Researcher: The target is the bacterial UPF0102 protein Gbem_3424, and the site spans a helix, a strand and nearby loops.

Its sequence: MPDKSSNSSLGGIGESIAVTFLKGQGFKIVECNFRSVCGEIDIIARDGRALVFVEVKCRKNYNYGVPQLAVTPFKQRQISKAALVWLSKKKLFDAEARFDVVAIVLREHELPVIEHIRNAFELAY

The starting nanobody, numbered sequentially along its chain: QVQLQESGGGLVQPGGSLRLSCAASGFTFSRYAMSWVRQAPGKGLEVVSDIFDDGSPLYYADSVRGRFTISRDNAKNTLYLQMNSLKPEDTAVYYCAKIRIRPDGSGSGYRGPGTQVTVSS

Structure prediction before any mutation:
Amino acid sequence: MPDKSSNSSLGGIGESIAVTFLKGQGFKIVECNFRSVCGEIDIIARDGRALVFVEVKCRKNYNYGVPQLAVTPFKQRQISKAALVWLSKKKLFDAEARFDVVAIVLREHELPVIEHIRNAFELAY
Amino acid sequence: QVQLQESGGGLVQPGGSLRLSCAASGFTFSRYAMSWVRQAPGKGLEVVSDIFDDGSPLYYADSVRGRFTISRDNAKNTLYLQMNSLKPEDTAVYYCAKIRIRPDGSGSGYRGPGTQVTVSS
């Protein structure tokens, strides 16, 4: 059984860490890796009644200091459009929902550094 | 105040066509994605189709794909739904809505009062 095919990439590792982290924070995972022609969403989860569209940022190294947390305007537009598509497919046009970032820095021989930014950006397009 | 007013509904035979319109005011229409939603008797709300601010289609429900066309005229602040090859299961109240994502759950809904579409022999 080849486990190399999907979960060994940096993106896959970051997603797995983010899912575990979010579950530990009491979130319920709804869907991962939603893809549309407009863009992609790494994790869709519920935080109580709110839907949370999560962008995962994962890096192997970082400079000293806080990892870069900002999502570019282009990426915000792509995530926003994908979220609208997902909501439409779920028959939701008016939703309690937000966009979060989970930033992860993998460190050699140490636990990852994880930062969760709630409401990282507003709906953009 | 956001105002949305649907029109163009009515009674039509199966296979027929209707064009719905929605007049929008009280907000900068050209900056918002818009939605047609419907509620069939005894059912919940279903998103029929969505459109981006620039007029590119965002979404069509599988039940209407190929038969319905969403469009908008930003100069006239008007949203449209062209409905062709209508079926009895398209019978519903159709609502025009401004699409919203509300981080704190606050605010009122932004949809019109709706227009009835009845598809029946």
């Amino acid at each position: 059984m080849p486990d190399k095919s999907s979960n060994s990439s940096l993106g896959g590792i970051g997603e797995s860490i983010a899912v575990t982290f979010l579950k530990g924070q009491g979130f319920k995972i709804v869907e991962c890796n939603f893809r549309s022609v407009c863009g992609e969403i790494d994790i869709i989860a519920r935080d109580g009644r709110a839907l949370v569209f999560v962008e995962v940022k994962c890096r192997k190294n970082y400079n000293y200091g806080v990892p870069q947390l900002a999502v570019t305007p282009f990426k915000q537009r792509q995530i926003s459009k994908a979220a609208l598509v997902w909501l439409s497919k779920k028959k939701l046009f008016d939703a309690e929902a937000r966009f979060d970032v989970v930033a992860i820095v993998l460190r050699e021989h140490e636990l990852p550094v994880i930062e969760h930014i709630r409401n990282a950006f507003e709906l953009a397009y | 105040q956001v105002q949305l007013q649907e029109s163009g509904g009515g009674l039509v035979q199966p296979g027929g066509s209707l064009r719905l319109s929605c007049a929008a005011s009280g907000f900068t229409f050209s900056r918002y994605a818009m939605s047609w939603v419907r509620q069939a008797p005894g059912k919940g709300l279903e998103v029929v189709s969505d459109i981006f601010d620039d007029g590119s289609p965002l979404y069509y429900a599988d039940s209407v794909r190929g038969r319905f066309t969403i469009s908008r005229d930003n100069a006239k602040n008007t949203l449209y739904l062209q409905m062709n090859s209508l079926k009895p299961e398209d019978t519903a109240v159709y609502y025009c809505a401004k699409i919203r994502i509300r981080p704190d759950g606050s605010g009122s809904g932004y949809r019109g009062p709706g227009t009835q579409v009845t598809v029946s022999s």

Modeller: All structures and binding outcomes here are computed predictions, not measurements. Each variant is compared with the baseline, the best design so far.

Researcher: Binder D50 hydrogen-bonds to target S88, and I99 grazes target L84 and F93. How does binding shift, if at all, with D50N and I99V?

Modeller: It isn't predicted to shift, so neither is kept. Asparagine preserves the hydrogen bond, suggesting the charge is dispensable, and valine grazes target L84 and Y125.

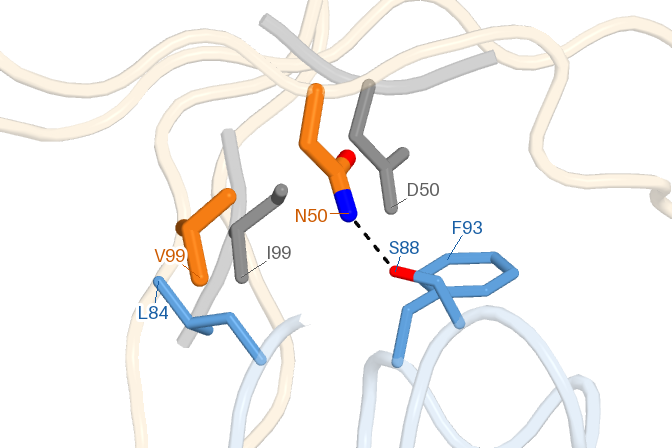
D50N and I99V (old side chains gray, new orange) with target L84, S88 and F93 (blue). Dashes in these pictures mark polar contacts in a single prediction; the text counts only contacts that most of the models share.

Researcher: Binder F52 rests against target C38 and K81, while R100 brushes target A95. Would F52L with R100P tighten or loosen the grip?

Modeller: Loosen it, in the prediction. No reliable pose emerges, though proline might restrict the CDR3 backbone.

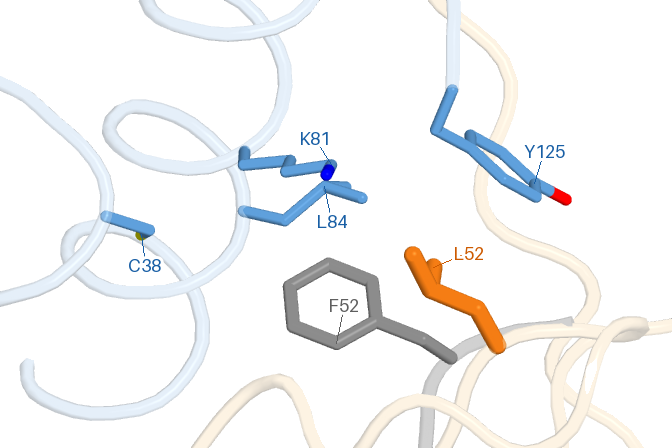
F52L with target C38, K81, L84 and Y125.

Researcher: Binder R31 skims target Y125, and D104 skims target E96. Does binding survive R31N and D104S intact?

Modeller: No, predicted binding weakens. The pose is uncertain, and those faint contacts don't explain the loss.

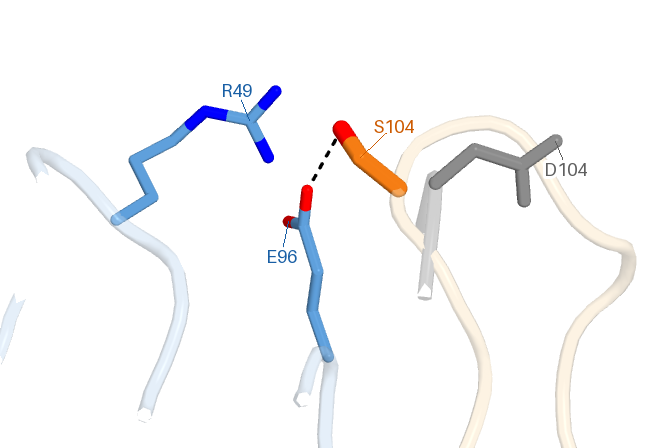
D104S with target R49 and E96.

Researcher: Binder D53 lies against target Y125, which R31 skims. How does binding shift with R31N and D53N?

Modeller: It is predicted to shift upward, and both enter the baseline. N53 adds a backbone-to-backbone hydrogen bond with target Y125, while N31 stays peripheral. A neutral amide may sit better than aspartate near the target's negatively charged C-terminus, though neither substitution is isolated.

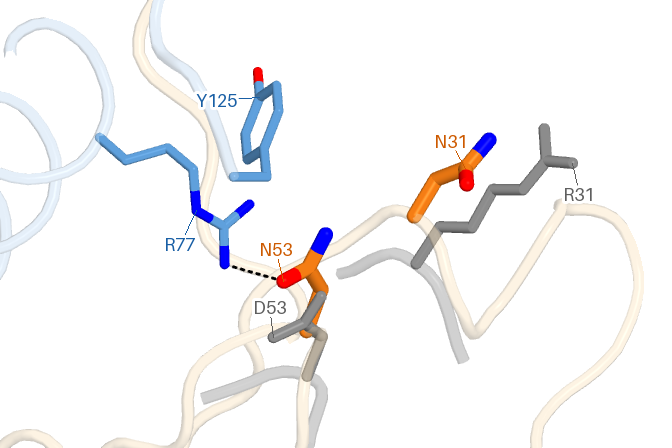
D53N and R31N with target R77 and Y125.

Researcher: Binder D50 bonds to target S88, while R102 forms a salt bridge with target D94 and backbone hydrogen bonds with target A95 and A97. Would D50Y with R102H tighten or loosen the grip?

Modeller: Loosen it greatly, as modelled, leaving no dependable pose. Tyrosine may crowd the helix, and histidine probably cannot maintain the bridge.

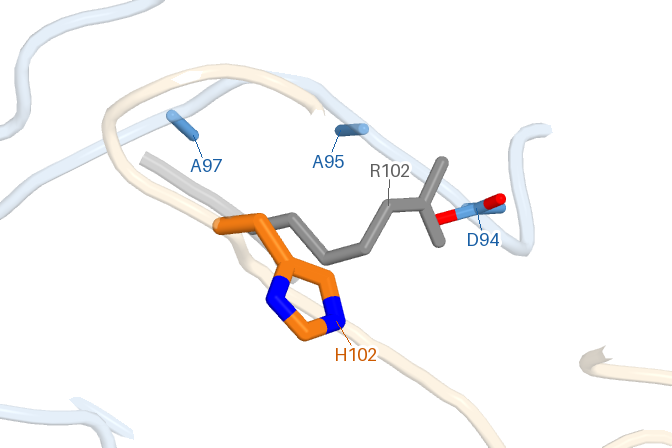
R102H with target D94, A95 and A97.

Researcher: Binder R102 has those same bonds, and R100 grazes target F93, D94 and A95. Does binding survive R100T and R102G intact?

Modeller: Yes, and predicted binding improves, so both join the baseline. The new residues touch only lightly. R102's bonds and N53's backbone bond disappear, while binder I101 gains contact with target F99. Perhaps a less bulky, more flexible loop seats that isoleucine better.

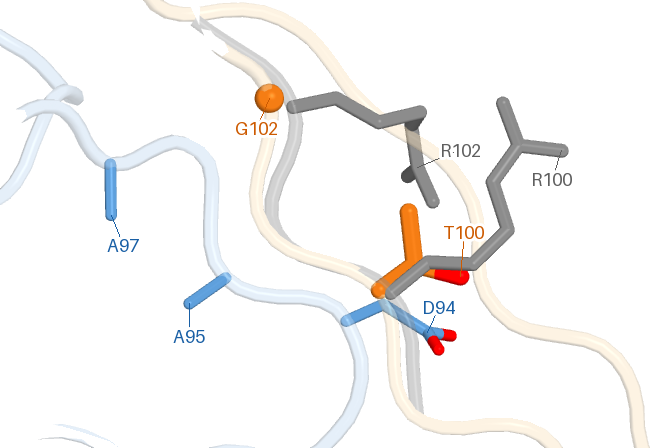
R102G and R100T with target D94, A95 and A97.

Researcher: Binder N53 leans on target Y125, and P103 brushes target A97 and N119. How does binding shift with N53S and P103Y?

Modeller: Sharply downward in the prediction, with no trustworthy pose. Serine may offer too little contact, or losing proline may reshape CDR3.

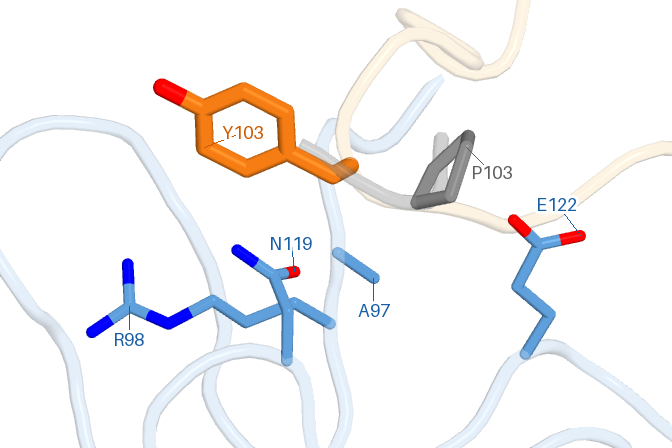
P103Y with target A97, R98, N119 and E122.

Researcher: Binder F52 now meets target K81, L84 and Y125, and T100 skims target F93 and A95. Would F52I with T100R tighten or loosen the grip?

Modeller: Neither, by the prediction, so the baseline stands. I52 touches lightly and R100 finds no lasting partner. New packing between binder L58 and target V85 may compensate.

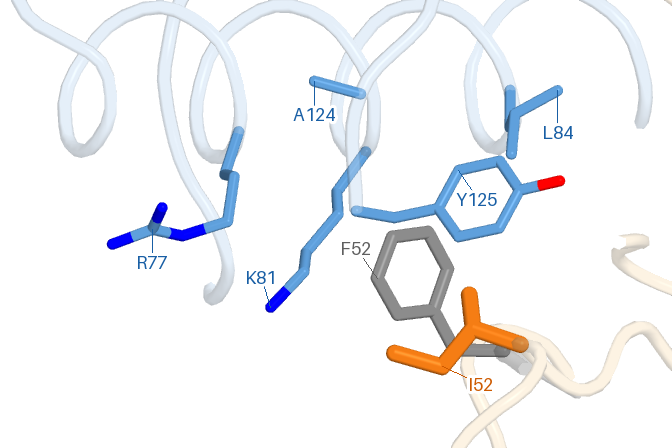
F52I with target K81, L84 and Y125.

Researcher: Binder N53 contacts target Y125, and G102 grazes target A95 and A97. Does binding survive the reversions N53D and G102R?

Modeller: No, modelled binding weakens greatly. Yet D53 still meets the tyrosine, and R102 recovers its salt bridge and backbone bonds. The contacts don't explain the drop, though it agrees with the earlier gains involving these positions.

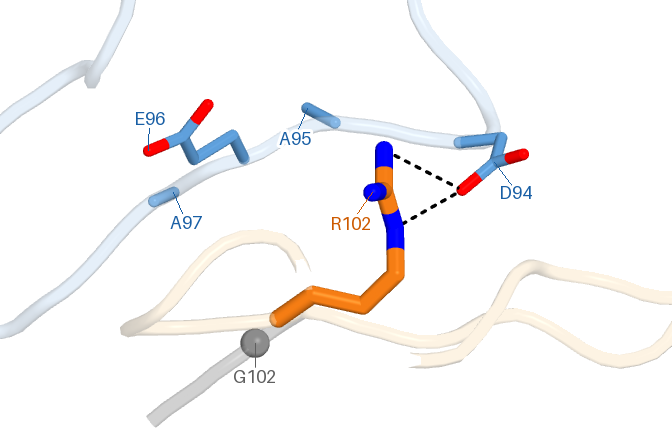
G102R with target D94, A95, E96 and A97.

Researcher: Binder A33 nestles against target Y125 with a backbone hydrogen bond, and F52 meets target K81, L84 and Y125. How does binding shift with A33L and F52M?

Modeller: Steeply downward, as computed, and the pose is unresolved. Leucine may be too large for alanine's space, though methionine could contribute.

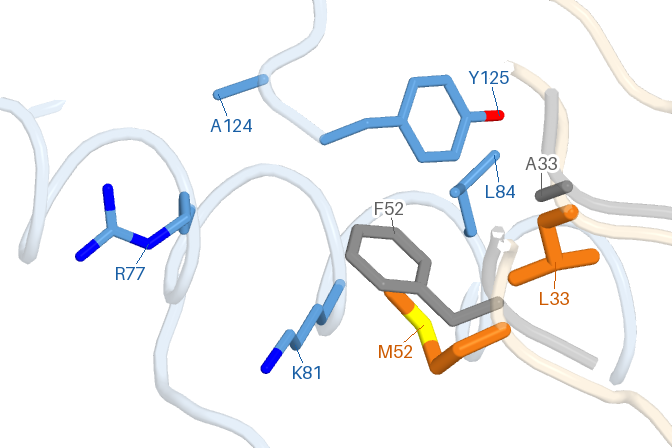
F52M and A33L with target K81, L84 and Y125.

Researcher: Binder F52 has those same partners, while D104 has no steady one. Would F52L with D104S tighten or loosen the grip?

Modeller: A much looser grip is predicted. L52 packs against target K81 alone, and S104 brushes target E96. The lost packing may matter, despite a new hydrogen bond from binder S106 to target D94.

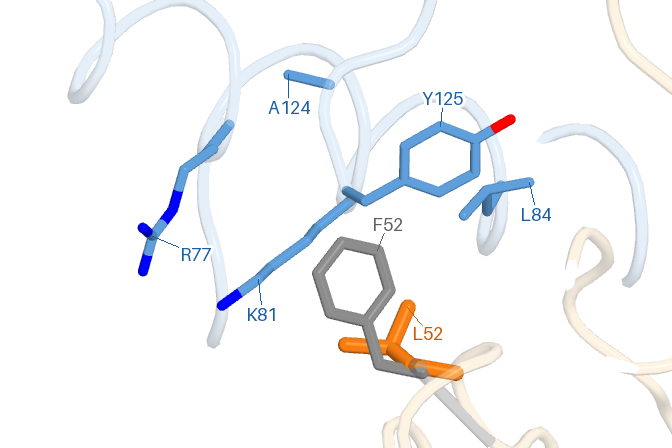
F52L with target K81, L84 and Y125.

Researcher: Binder A33 holds target Y125, and I101 sits among target L84, L87, A97, F99 and L123. Does binding survive A33D and I101V intact?

Modeller: No, it is predicted to weaken severely, with no credible pose. Aspartate may be repelled by the target's C-terminus, and valine may underfill the hydrophobic pocket.

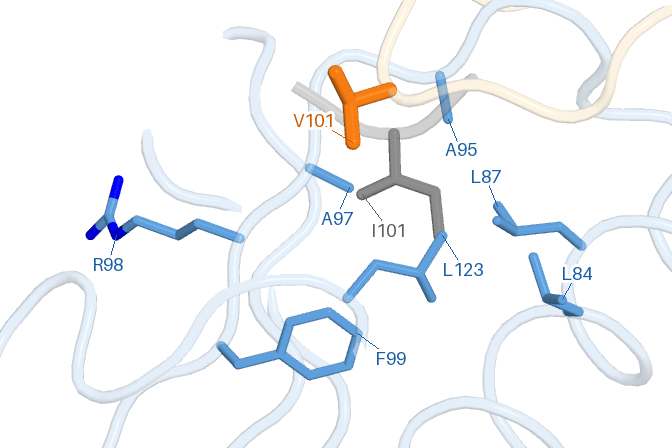
I101V, laid onto the earlier design's pose, with target L84, L87, F99 and L123.

Researcher: Binder A33 adjoins target Y125, and G107 skims target E96. How does binding shift with A33K and G107Q?

Modeller: Far downward in the prediction, without a settled pose. Both replace tiny residues with long ones, so crowding is plausible.

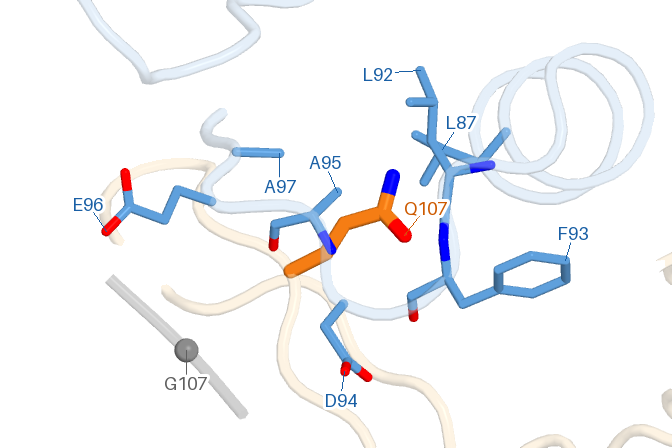
G107Q, laid onto the earlier design's pose, with target D94, A95 and E96.

Researcher: Binder G105 and S106 brush target E96, and G105 also target A97. Would G105S with S106V tighten or loosen the grip?

Modeller: Neither is expected, and the baseline stays. Both still only graze the target's loop, suggesting they carry little of the interface.

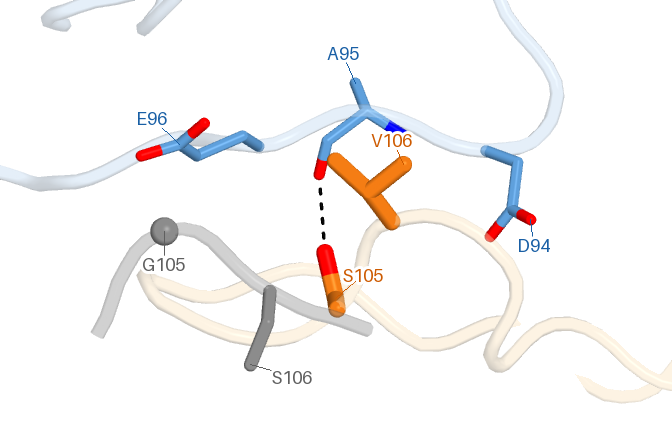
S106V and G105S with target D94, A95 and E96, the old binder laid onto the new pose.

Researcher: Binder Y59 lies against target S88 and K89, and P103 skims target A97 and N119. Does binding survive Y59P and P103W intact?

Modeller: No, computed binding falls sharply, and the placement is unreliable. Proline may distort the binder's strand at 59, or CDR3 may not accommodate a large aromatic at 103.

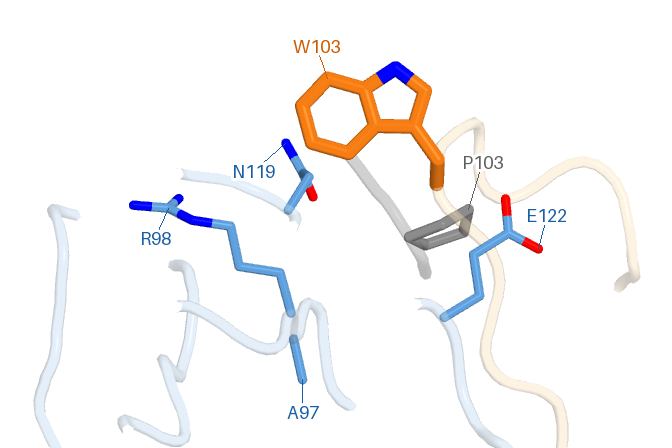
P103W, laid onto the earlier design's pose, with target A97, R98, N119 and E122.

Researcher: Binder Y59 has those same helix contacts, and G105 grazes target E96 and A97. How does binding shift with Y59H and G105V?

Modeller: No real shift is predicted, so neither is kept. H59 retains only target K89, while V105 packs against target D94, A95 and E96. Gains and losses may cancel.

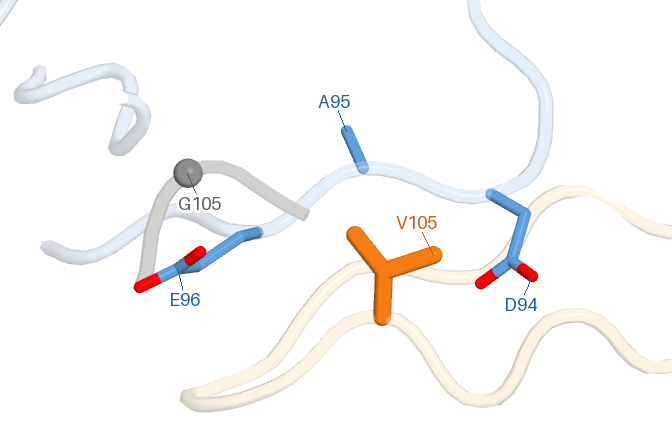
G105V with target D94, A95 and E96, the old binder laid onto the new pose.

Researcher: Binder F52 meets target K81, L84 and Y125, and D104 lacks a stable partner. Would F52L with D104A tighten or loosen the grip?

Modeller: Tighten it, as modelled, and both enter the baseline. L52 keeps target K81 and Y125, A104 makes a backbone hydrogen bond to target E96, and binder R111 forms a salt bridge with target D94. The much poorer F52L and D104S variant differs only at 104, so alanine beats serine here. It may favor a better loop shape while removing charge near these acidic residues.

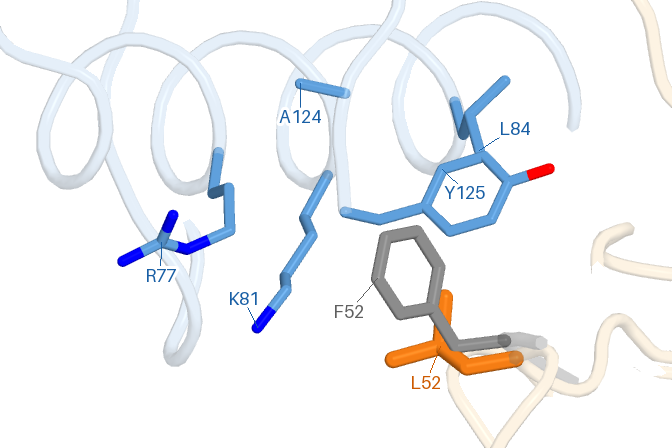
F52L with target K81, L84 and Y125.

Researcher: Binder A33 holds target Y125, and I101 fills the pocket around target L87 and F99. Does binding survive A33L and I101L intact?

Modeller: No, predicted binding weakens greatly, with no clear pose. Crowding at 33 could again be responsible, or leucine's different branching may fit the pocket poorly.

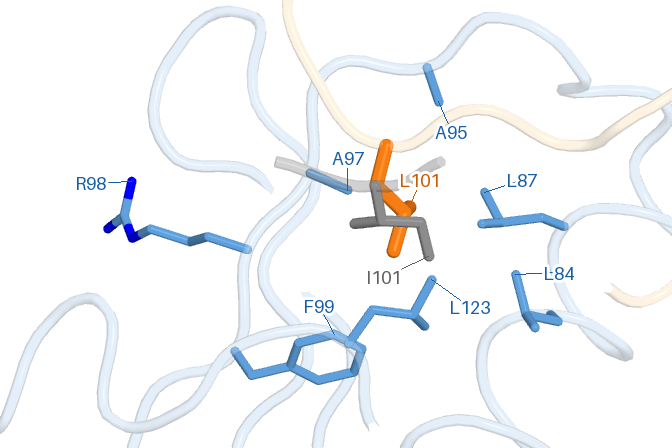
I101L with target L84, L87, F99 and L123.

Researcher: Which design is best overall?

Modeller: The one carrying R31N, F52L, D53N, R100T, R102G and D104A. It is predicted to bind far better than the start, with moderate confidence in its interface.

Its sequence: QVQLQESGGGLVQPGGSLRLSCAASGFTFSNYAMSWVRQAPGKGLEVVSDILNDGSPLYYADSVRGRFTISRDNAKNTLYLQMNSLKPEDTAVYYCAKITIGPAGSGSGYRGPGTQVTVSS

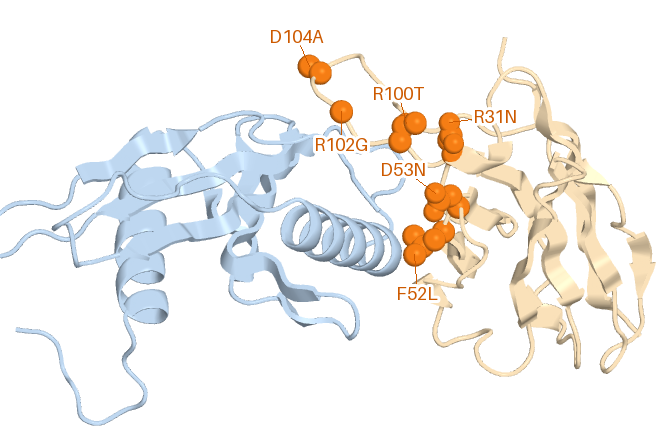
The final complex, target pale blue and binder pale orange, with side chains that differ from the start as orange spheres.

Researcher: What does this target want from a binder?

Modeller: The predictions favor a hydrophobic core: binder I101 in the pocket, V37, V47 and A97 against target F93, and binder L52, L58 and I99 along the helix. Binder D50 supplies a hydrogen bond to target S88, and Y59 covers target K89. Beside target Y125, they favor small A33 and neutral N53. Facing the target's acidic loop, they favor compact G102 and A104, with R111 providing the salt bridge.

They disfavor bulky or charged residues at binder position 33, tyrosine at 50, replacements for I101, aromatics at 103 and serine at 104. Substitutions come in pairs, however, so most individual blame remains an inference.